# Mutating a nanobody against a HipA N-terminal subdomain 1 domain-containing protein

The target was a HipA N-terminal subdomain 1 domain-containing protein from Bacteroidota.

Target sequence: MINYLKQLFSKSEEPHADVEVLLPKGENATFELRVDKLVIGTLHCENGVWEFKYTEDFKKNGGNYNHIAGFSNLNKVYTNDSLWPFFQTRIPGLKQPAVKEILKKEHINESNELELLKRFGKKTISNPYELELV

Starting nanobody, numbered sequentially along the chain: QVQLVESGGGLVQAGGSLRLSCTASGYISNVYRMAWYRQAPGKERELVAAISILGITKYADSVKGRFTISRDNTKNTVSLQMDSLKPEDTAVYYCNAKVQLRDDDDDYDFWGQGTQVTVSS

Backbone model:
Amino acid sequence: MINYLKQLFSKSEEPHADVEVLLPKGENATFELRVDKLVIGTLHCENGVWEFKYTEDFKKNGGNYNHIAGFSNLNKVYTNDSLWPFFQTRIPGLKQPAVKEILKKEHINESNELELLKRFGKKTISNPYELELV
Amino acid sequence: QVQLVESGGGLVQAGGSLRLSCTASGYISNVYRMAWYRQAPGKERELVAAISILGITKYADSVKGRFTISRDNTKNTVSLQMDSLKPEDTAVYYCNAKVQLRDDDDDYDFWGQGTQVTVSS
């Protein structure tokens, strides 16, 4: 886990590694929020900015399901500089000893919401929704 | 429902330091992220730094390495330590809190009154 963030990184001069795998710095990912076989919405992250929106399938076929708390408008594309509570609560308290051990062992950056969500966010005992990385 | 009170602004010479504080009161249990914004004359308000309830921090590029946001869990206080200040940091600094209520409203932003920071050359 050696240094990184050195701004811009990229140097024309590479020491040695198979840097291919180390190059991507755009932290982009998309998750699907699912219940049963229905994809309710998509959660997208691009460089620390989050976007959530409902799927067309949910709008048409999800009439038996309540809206997700905090996302009352089916047609809005929600954006935020931080995870909303619905998603944030899927991440355990970072100061718990067992969680700290996982972060160390797996080299997870505890300052990075996306890494945390990828590791901890798939399931929660608080609700039946699953968040699947795609 | 959330009241925010900033303090710590003032006049300082370039290269100096200031520490801003913001204390939250009222119905703070639904606050999930606090931040500092700033607005210089003739410019739009911009995010300076944010900290989530989990302690995750984000910074504007222009302040990385010079500013540090922190949260005191026991006092509902968020602070911004500003080091190596430049005249370009001159602005009114605002504390902000984001709240999401279960009653299907979108995010609510609560703002403090602002505190002036002036950095002389």
């Amino acid at each position: 886990m050696i240094n990184y963030l050195k701004q811009l990184f990229s140097k024309s001069e590479e020491p040695h590694a198979d840097v291919e795998v180390l190059l991507p710095k755009g932290e982009n990912a998309t998750f699907e929020l699912r219940v049963d076989k229905l994809v309710i919405g998509t959660l997208h992250c691009e460089n620390g900015v989050w976007e959530f929106k409902y799927t067309e399938d949910f709008k048409k076929n999800g009439g038996n399901y309540n809206h997700i708390a905090g996302f009352s408008n089916l047609n809005k594309v929600y954006t935020n500089d931080s995870l909303w509570p619905f998603f944030q609560t899927r991440i355990p308290g970072l100061k718990q000893p067992a969680v700290k051990e996982i972060l160390k062992k797996e080299h997870i950056n505890e300052s990075n919401e996306l890494e945390l969500l990828k590791r901890f966010g798939k399931k929660t005992i608080s609700n039946p929704y699953e968040l699947e990385l795609v | 429902q959330v009241q925010l009170v900033e303090s710590g602004g003032g006049l300082v010479q370039a290269g100096g330091s200031l520490r801003l504080s913001c204390t939250a009161s009222g119905y703070i249990s639904n606050v999930y992220r606090m931040a500092w914004y700033r607005q210089a004359p003739g410019k739009e308000r911009e995010l300076v730094a944010a900290i989530s309830i989990l302690g995750i921090t984000k910074y504007a590029d222009s302040v990385k390495g010079r500013f540090t946001i922190s949260r005191d869990n026991t006092k509902n206080t968020v602070s911004l330590q500003m080091d190596s200040l430049k005249p370009e940091d001159t602005a009114v600094y605002y504390c902000n809190a984001k709240v999401q209520l279960r009653d299907d409203d979108d995010d609510y932003d609560f703002w403090g009154q602002g505190t002036q920071v002036t950095v002389s050359s």

All structures and binding outcomes here were computed, and none was measured in an assay.

## Step 1: R33K, Q100Y and D106Y

The binder with R33K, Q100Y and D106Y was predicted to bind far more weakly than the starting design. Originally, R33 in CDR1 formed a salt bridge with target D81. In CDR3, Q100 lay against target G70 and P85, and D106 paired with target K76. The variant could not be docked reliably, so the damage could not be traced to one mutation.

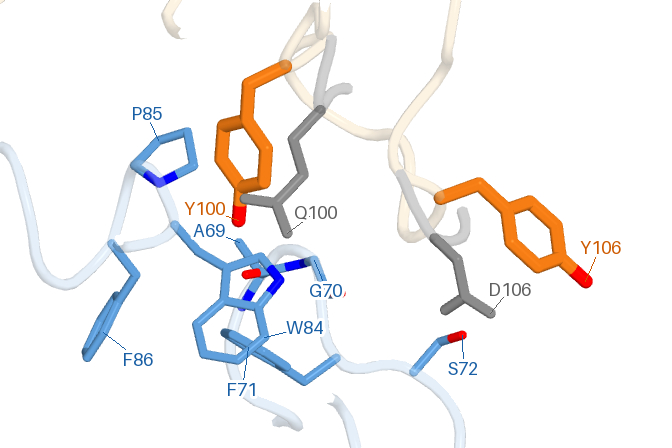
Q100Y and D106Y overlaid on the earlier pose near target G70, W84 and P85, with old side chains gray, new ones orange and target residues blue. The close-ups each come from a single predicted structure, whose polar contacts are dashed; some don't hold up in repeat predictions, and the text doesn't count them.

## Step 2: R33D

R33D sharply reduced the complex's predicted affinity. The arginine had paired with target D81 and rested against S82, and the variant found no dependable binding position. Reversing the charge probably turned attraction to D81 into repulsion.

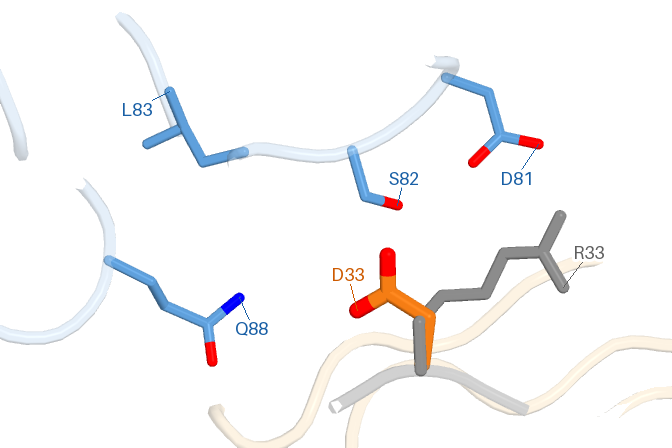
R33D overlaid on the earlier pose, beside target D81, S82 and Q88.

## Step 3: Y32F, Q100V and D107V

With Y32F, Q100V and D107V, the modelled complex weakened greatly. Binder Y32 had hydrogen-bonded to target N80, and binder D107 to target W84. Neither replacement side chain can make such bonds, and valine has less reach than Q100. These were plausible costs, although no trustworthy pose emerged to confirm them.

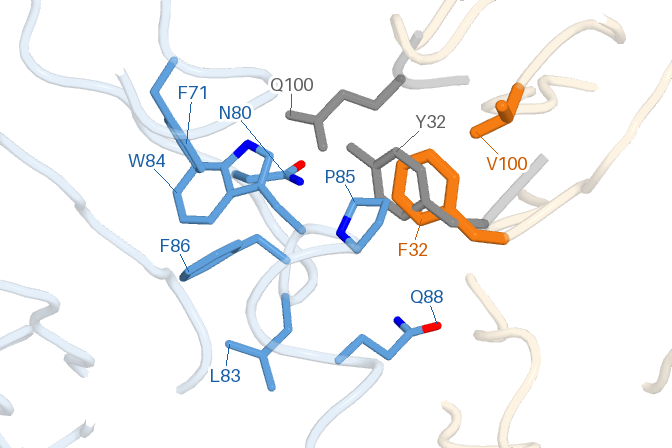
Y32F and Q100V overlaid on the earlier pose, near target N80, W84 and P85.

## Step 4: L54Q

L54Q was predicted to strengthen binding, and it gave the best design so far. The CDR2 leucine had packed against target Q88 and I91. Glutamine kept that packing and added a hydrogen bond to the backbone of target G93, while its own backbone bonded to that of L94. As the binder shifted, its R33, S52 and T57 gained hydrogen bonds to target S82, Q88 and S111, respectively. The site seemed to suit a side chain that could both pack and satisfy exposed backbone.

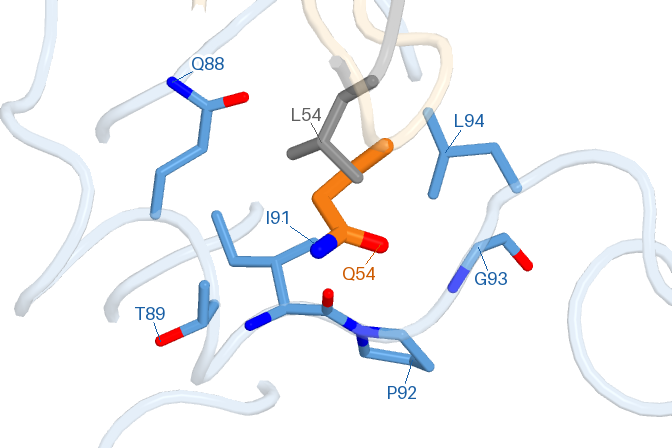
L54Q beside target Q88, I91, G93 and L94.

## Step 5: R102H, D105L and D107I

The R102H, D105L and D107I variant came out with much lower computed affinity than the best design so far. Binder D105 had hydrogen-bonded to target S72, N73, K76 and Y78, whereas leucine made only a backbone bond to G70. At binder position 107, bonds to target N80 and W84 gave way to packing against P85. H102 lost the arginine's faint touch on target G70. Hydrophobic side chains were probably poor substitutes on this polar surface.

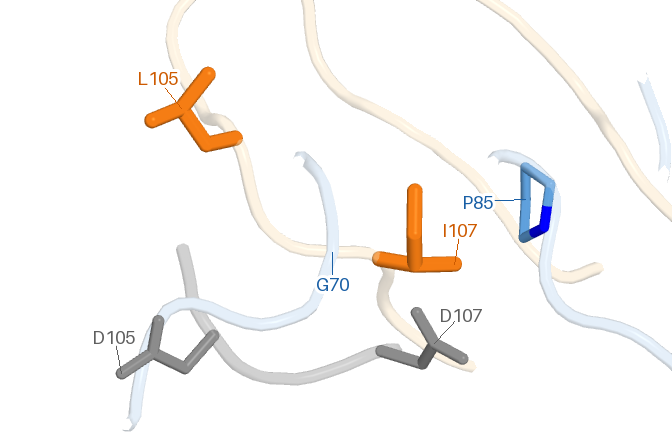
D105L and D107I near target G70 and P85, with the old binder overlaid on the new pose.

## Step 6: R33N, G55P and D109N

For the R33N, G55P and D109N variant, predicted affinity rose, and all three mutations were carried forward. N33 gave up the salt bridge to target D81 and only grazed S82 and Q88, so that bridge was evidently dispensable. P55 lay against target K95, where glycine had merely brushed L94, and proline may also have stiffened CDR2. Binder position 109 made no lasting contact either way.

In the shifted pose, binder Q54 traded its bond to the target's G93 backbone for one to the Q88 backbone, and binder K98 reached target N80. No single mutation could take the credit.

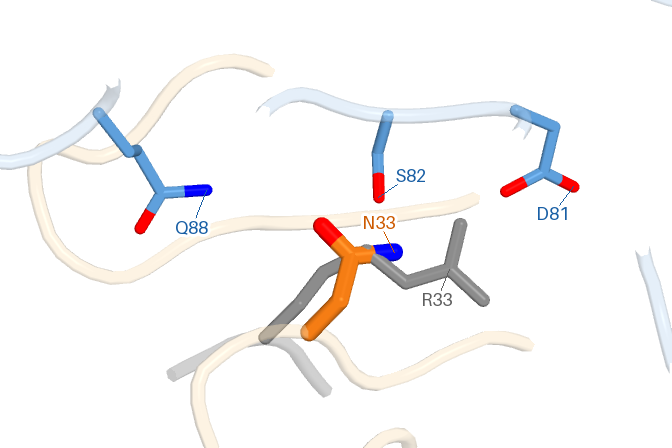
R33N beside target D81, S82 and Q88.

## Step 7: Q54M

The binder with Q54M underperformed the best design so far in the prediction. Methionine packed against target Q88, T89 and I91, but the hydrogen bonds to the Q88 and L94 backbones disappeared, as did binder P55's contact with target K95. New contacts from binder I53 did not compensate. Methionine is about as long as glutamine, so the missing amide was the likely problem.

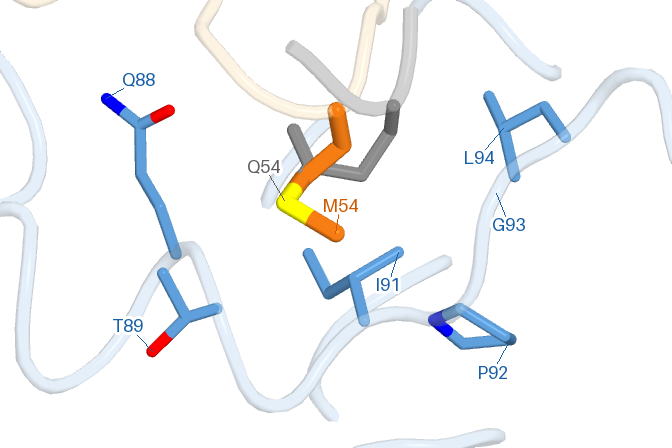
Q54M among target Q88, T89, I91 and L94.

## Step 8: P55T, Y59Q and D106T

Together, P55T, Y59Q and D106T reduced the computed affinity of the complex. T55 only skimmed target L94, where proline had rested against K95, and neighboring binder Q54 lost its bonds to the target's Q88 and L94 backbones. Binder position 59 stayed out of contact, and T106 lost a marginal contact with target K76. Proline may have been holding Q54 in place, though it was not tested alone.

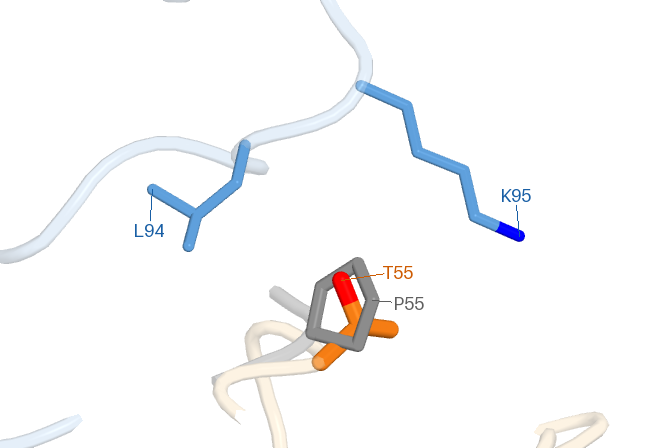
P55T beside target L94 and K95.

## Step 9: Y32F, S52F and D105R

Y32F, S52F and D105R left the modelled complex far weaker, with no credible docking arrangement. F32 lacked the hydroxyl that had bonded to target N80. F52 put a large ring where serine had just reached target Q88, and R105 reversed the charge of a residue bonded to target S72. Any of these could have contributed.

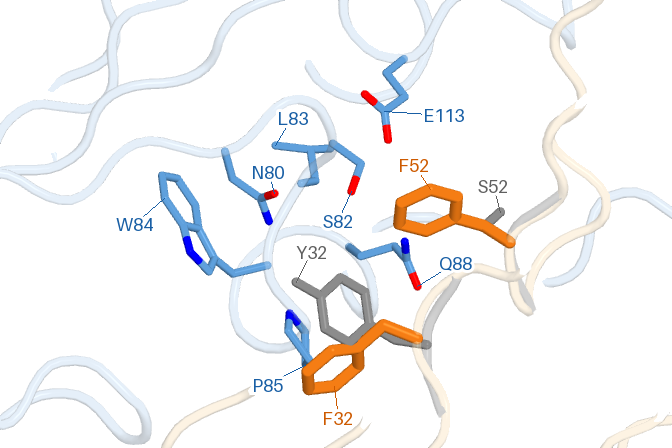
Y32F and S52F overlaid on the earlier pose, near target N80, P85 and Q88.

## Step 10: S52R

S52R was expected to weaken binding substantially. Arginine reached much farther than serine, lying against target L22 and Q88 and forming a salt bridge with E113. However, the binder moved, its Q54 no longer packed against target Q88, and its Q100 left target P85. The extra bulk probably disturbed the fit by more than the new bridge could repay.

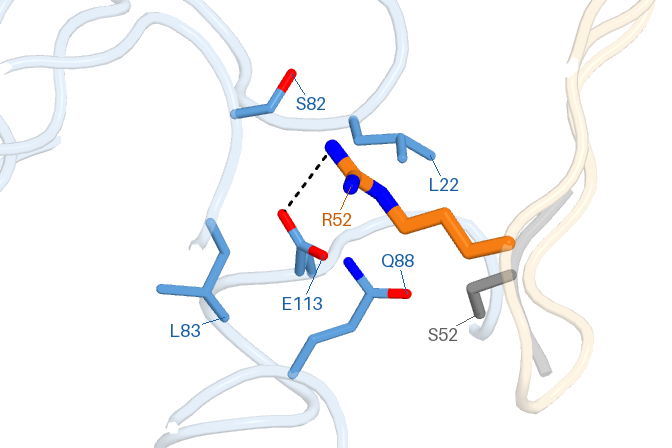
S52R with target L22, Q88 and E113.

## Step 11: V31I, I53R and T57Q

The V31I, I53R and T57Q variant was predicted to have enhanced affinity and became the best design so far. The mutated residues' own contacts did not explain why. Binder position 31 stayed off the target, 53 still grazed target Q88, and 57 kept its backbone bond to target S111. The benefit may have been indirect, since binder Q54 gained a bond to the target's I91 backbone and binder Q100 settled against target G70.

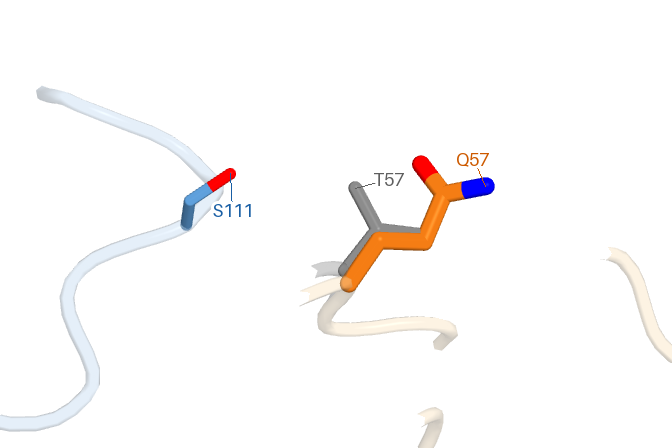
T57Q beside target S111.

## Step 12: K98Y, D105E and N109Y

For the K98Y, D105E and N109Y variant, computed affinity fell. Binder K98 had bonded to target N80 and paired with D81, whereas tyrosine only lay against P85. E105 kept the aspartate's charge but lost its contacts with target N73, K76 and Y78, suggesting that length mattered. Y109 gained a bond to target N80, but in the altered pose binder Y32 lost its own bond to that residue.

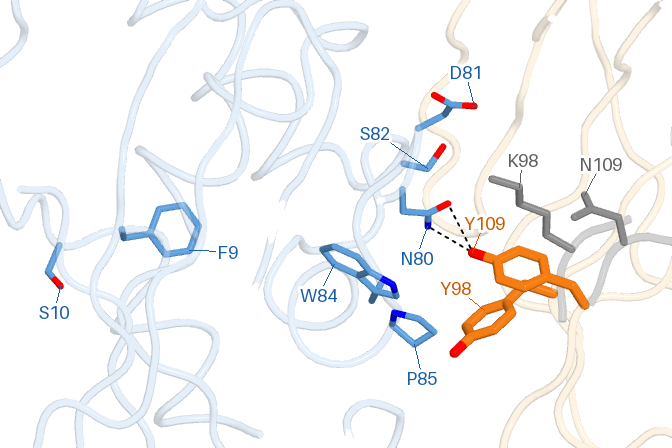
K98Y and N109Y near target N80, D81 and P85.

## Step 13: Y32F, D104S and D107V

The binder with Y32F, D104S and D107V fell far short of the best design so far in predicted binding. F32 and V107 both lay against target P85, but neither preserved its predecessor's hydrogen bond to N80. S104 lost the salt bridge to target K6. With the pose displaced, binder K98 also released target N80, and binder Q100 left target G70. Nonpolar packing apparently could not replace this polar network.

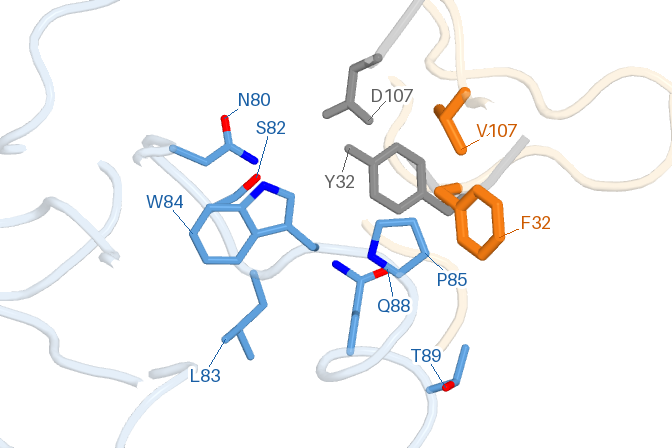
Y32F and D107V near target N80, W84 and P85.

## Step 14: I56Y, D106E and F110N

The combination of I56Y, D106E and F110N greatly reduced the complex's modelled affinity. Binder I56 had nestled against target I91, S111, E113 and L116. Tyrosine kept much of that packing and added bonds to target Q88 and E113, but the binder shifted and its K58 lost the salt bridge to E113. E106 still paired with target K76 but no longer with K11, and N110 lost a light contact with target F9. The tyrosine may have been too large, but its effect was not isolated.

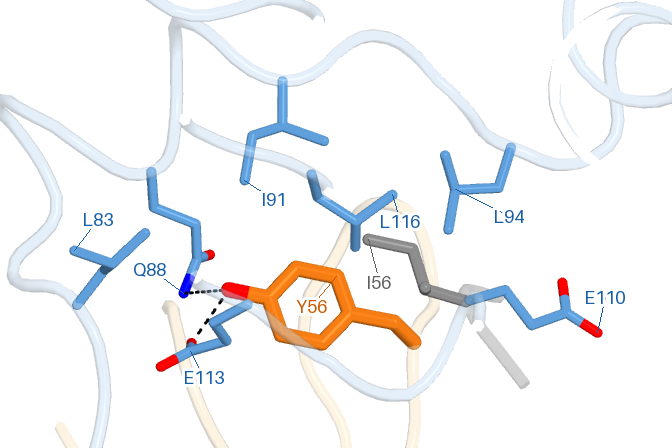
I56Y among target Q88, I91, E113 and L116.

## Step 15: Q54L, Q100I and N109D

With Q54L, Q100I and N109D, the complex was predicted to weaken severely. L54 retained the packing but could not make glutamine's side-chain bonds to the target's Q88 and I91 backbones. I100 kept target P85 while losing W84 and the bond to the G70 backbone. D109 made no lasting contact, and binder N33 and D106 lost polar contacts as the pose moved. Removing the glutamine amides was the likeliest cause.

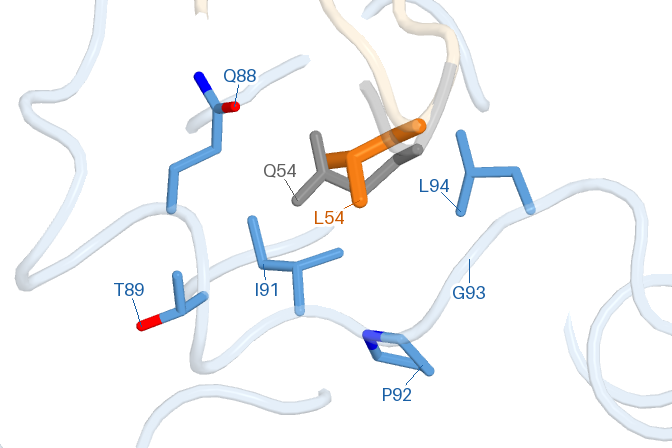
Q54L beside target Q88, I91 and L94.

## Step 16: N33F

The prediction for N33F was much weaker binding. In the best design so far, N33 hydrogen-bonded to target S82 and Q88. The variant gave no reliable pose, but a bulky ring unable to make those bonds was probably a poor match for this polar spot.

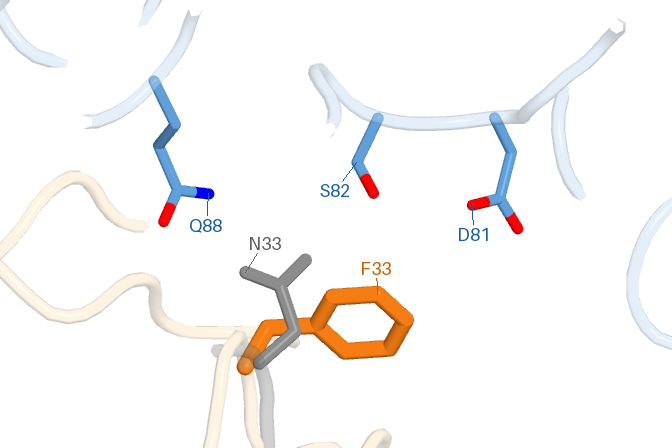
N33F overlaid on the earlier pose, near target D81, S82 and Q88.

## Step 17: Q54L

Q54L on its own came out with much lower computed affinity. Leucine still packed against target I91 and L94 and kept the main-chain bond to L94. The side-chain bonds to the target's Q88 and I91 backbones were gone, and the shifted binder lost the bond from its K98 to target N80. This isolated the glutamine's contribution, in agreement with steps 4 and 7.

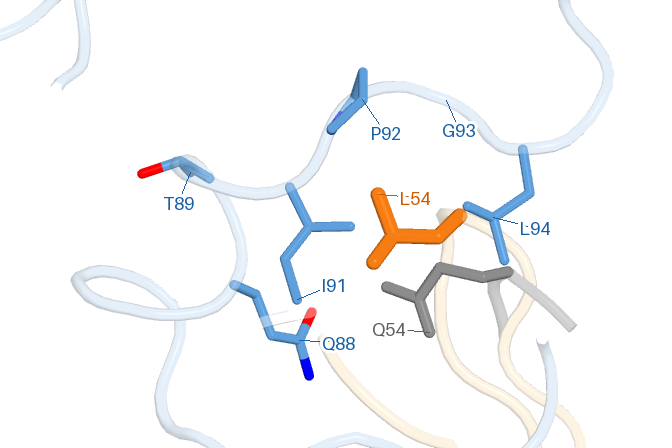
Q54L with target Q88, I91, G93 and L94.

## The final design

The best design overall came from step 11 and carried V31I, R33N, I53R, L54Q, G55P, T57Q and D109N. It was predicted to bind far better than the starting nanobody, with a confidently modelled interface.

Final sequence: QVQLVESGGGLVQAGGSLRLSCTASGYISNIYNMAWYRQAPGKERELVAAISRQPIQKYADSVKGRFTISRDNTKNTVSLQMDSLKPEDTAVYYCNAKVQLRDDDDDYNFWGQGTQVTVSS

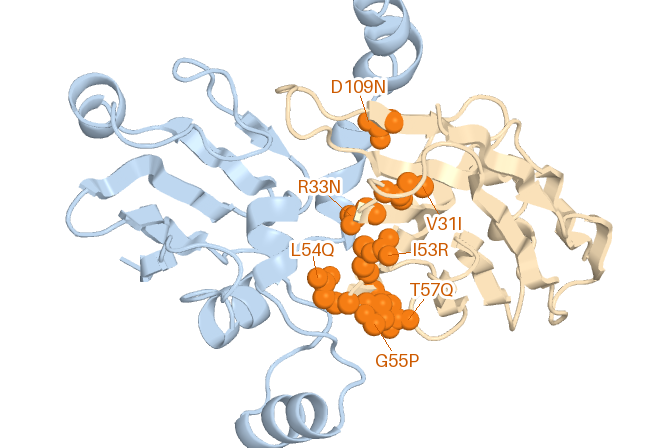
The final complex, with the target pale blue, the binder pale orange and side chains that differ from the start shown as orange spheres.

## What this target wants from a binder

In CDR2, the predictions favored glutamine at binder position 54, where it both packed and hydrogen-bonded along the target's Q88 to L94 segment. Leucine and methionine each did worse as single mutations. Around it, the preferred arrangement had a small residue at 52, proline at 55 against target K95, isoleucine at 56 against target I91 and L116, and lysine at 58 paired with target E113.

At the target's N80, D81 and S82, the predictions favored polar partners: binder Y32, N33, K98 and D107. Position 33 also accommodated arginine, but aspartate and phenylalanine were strongly disfavored. In CDR3, Q100 suited target G70, W84 and P85, while the aspartates at 104 to 106 suited target K6, K11, K76 and the polar surface around N73. Support for Y32, P55, I56 and the CDR3 residues came from combined mutations, so their individual importance was less certain.

The changes to avoid, by these predictions, were swapping hydrogen-bonding side chains for hydrophobic ones, stripping the CDR3 aspartates, and adding bulk at 52 or, less certainly, 56. A new contact was seldom worth having if it displaced the existing ones.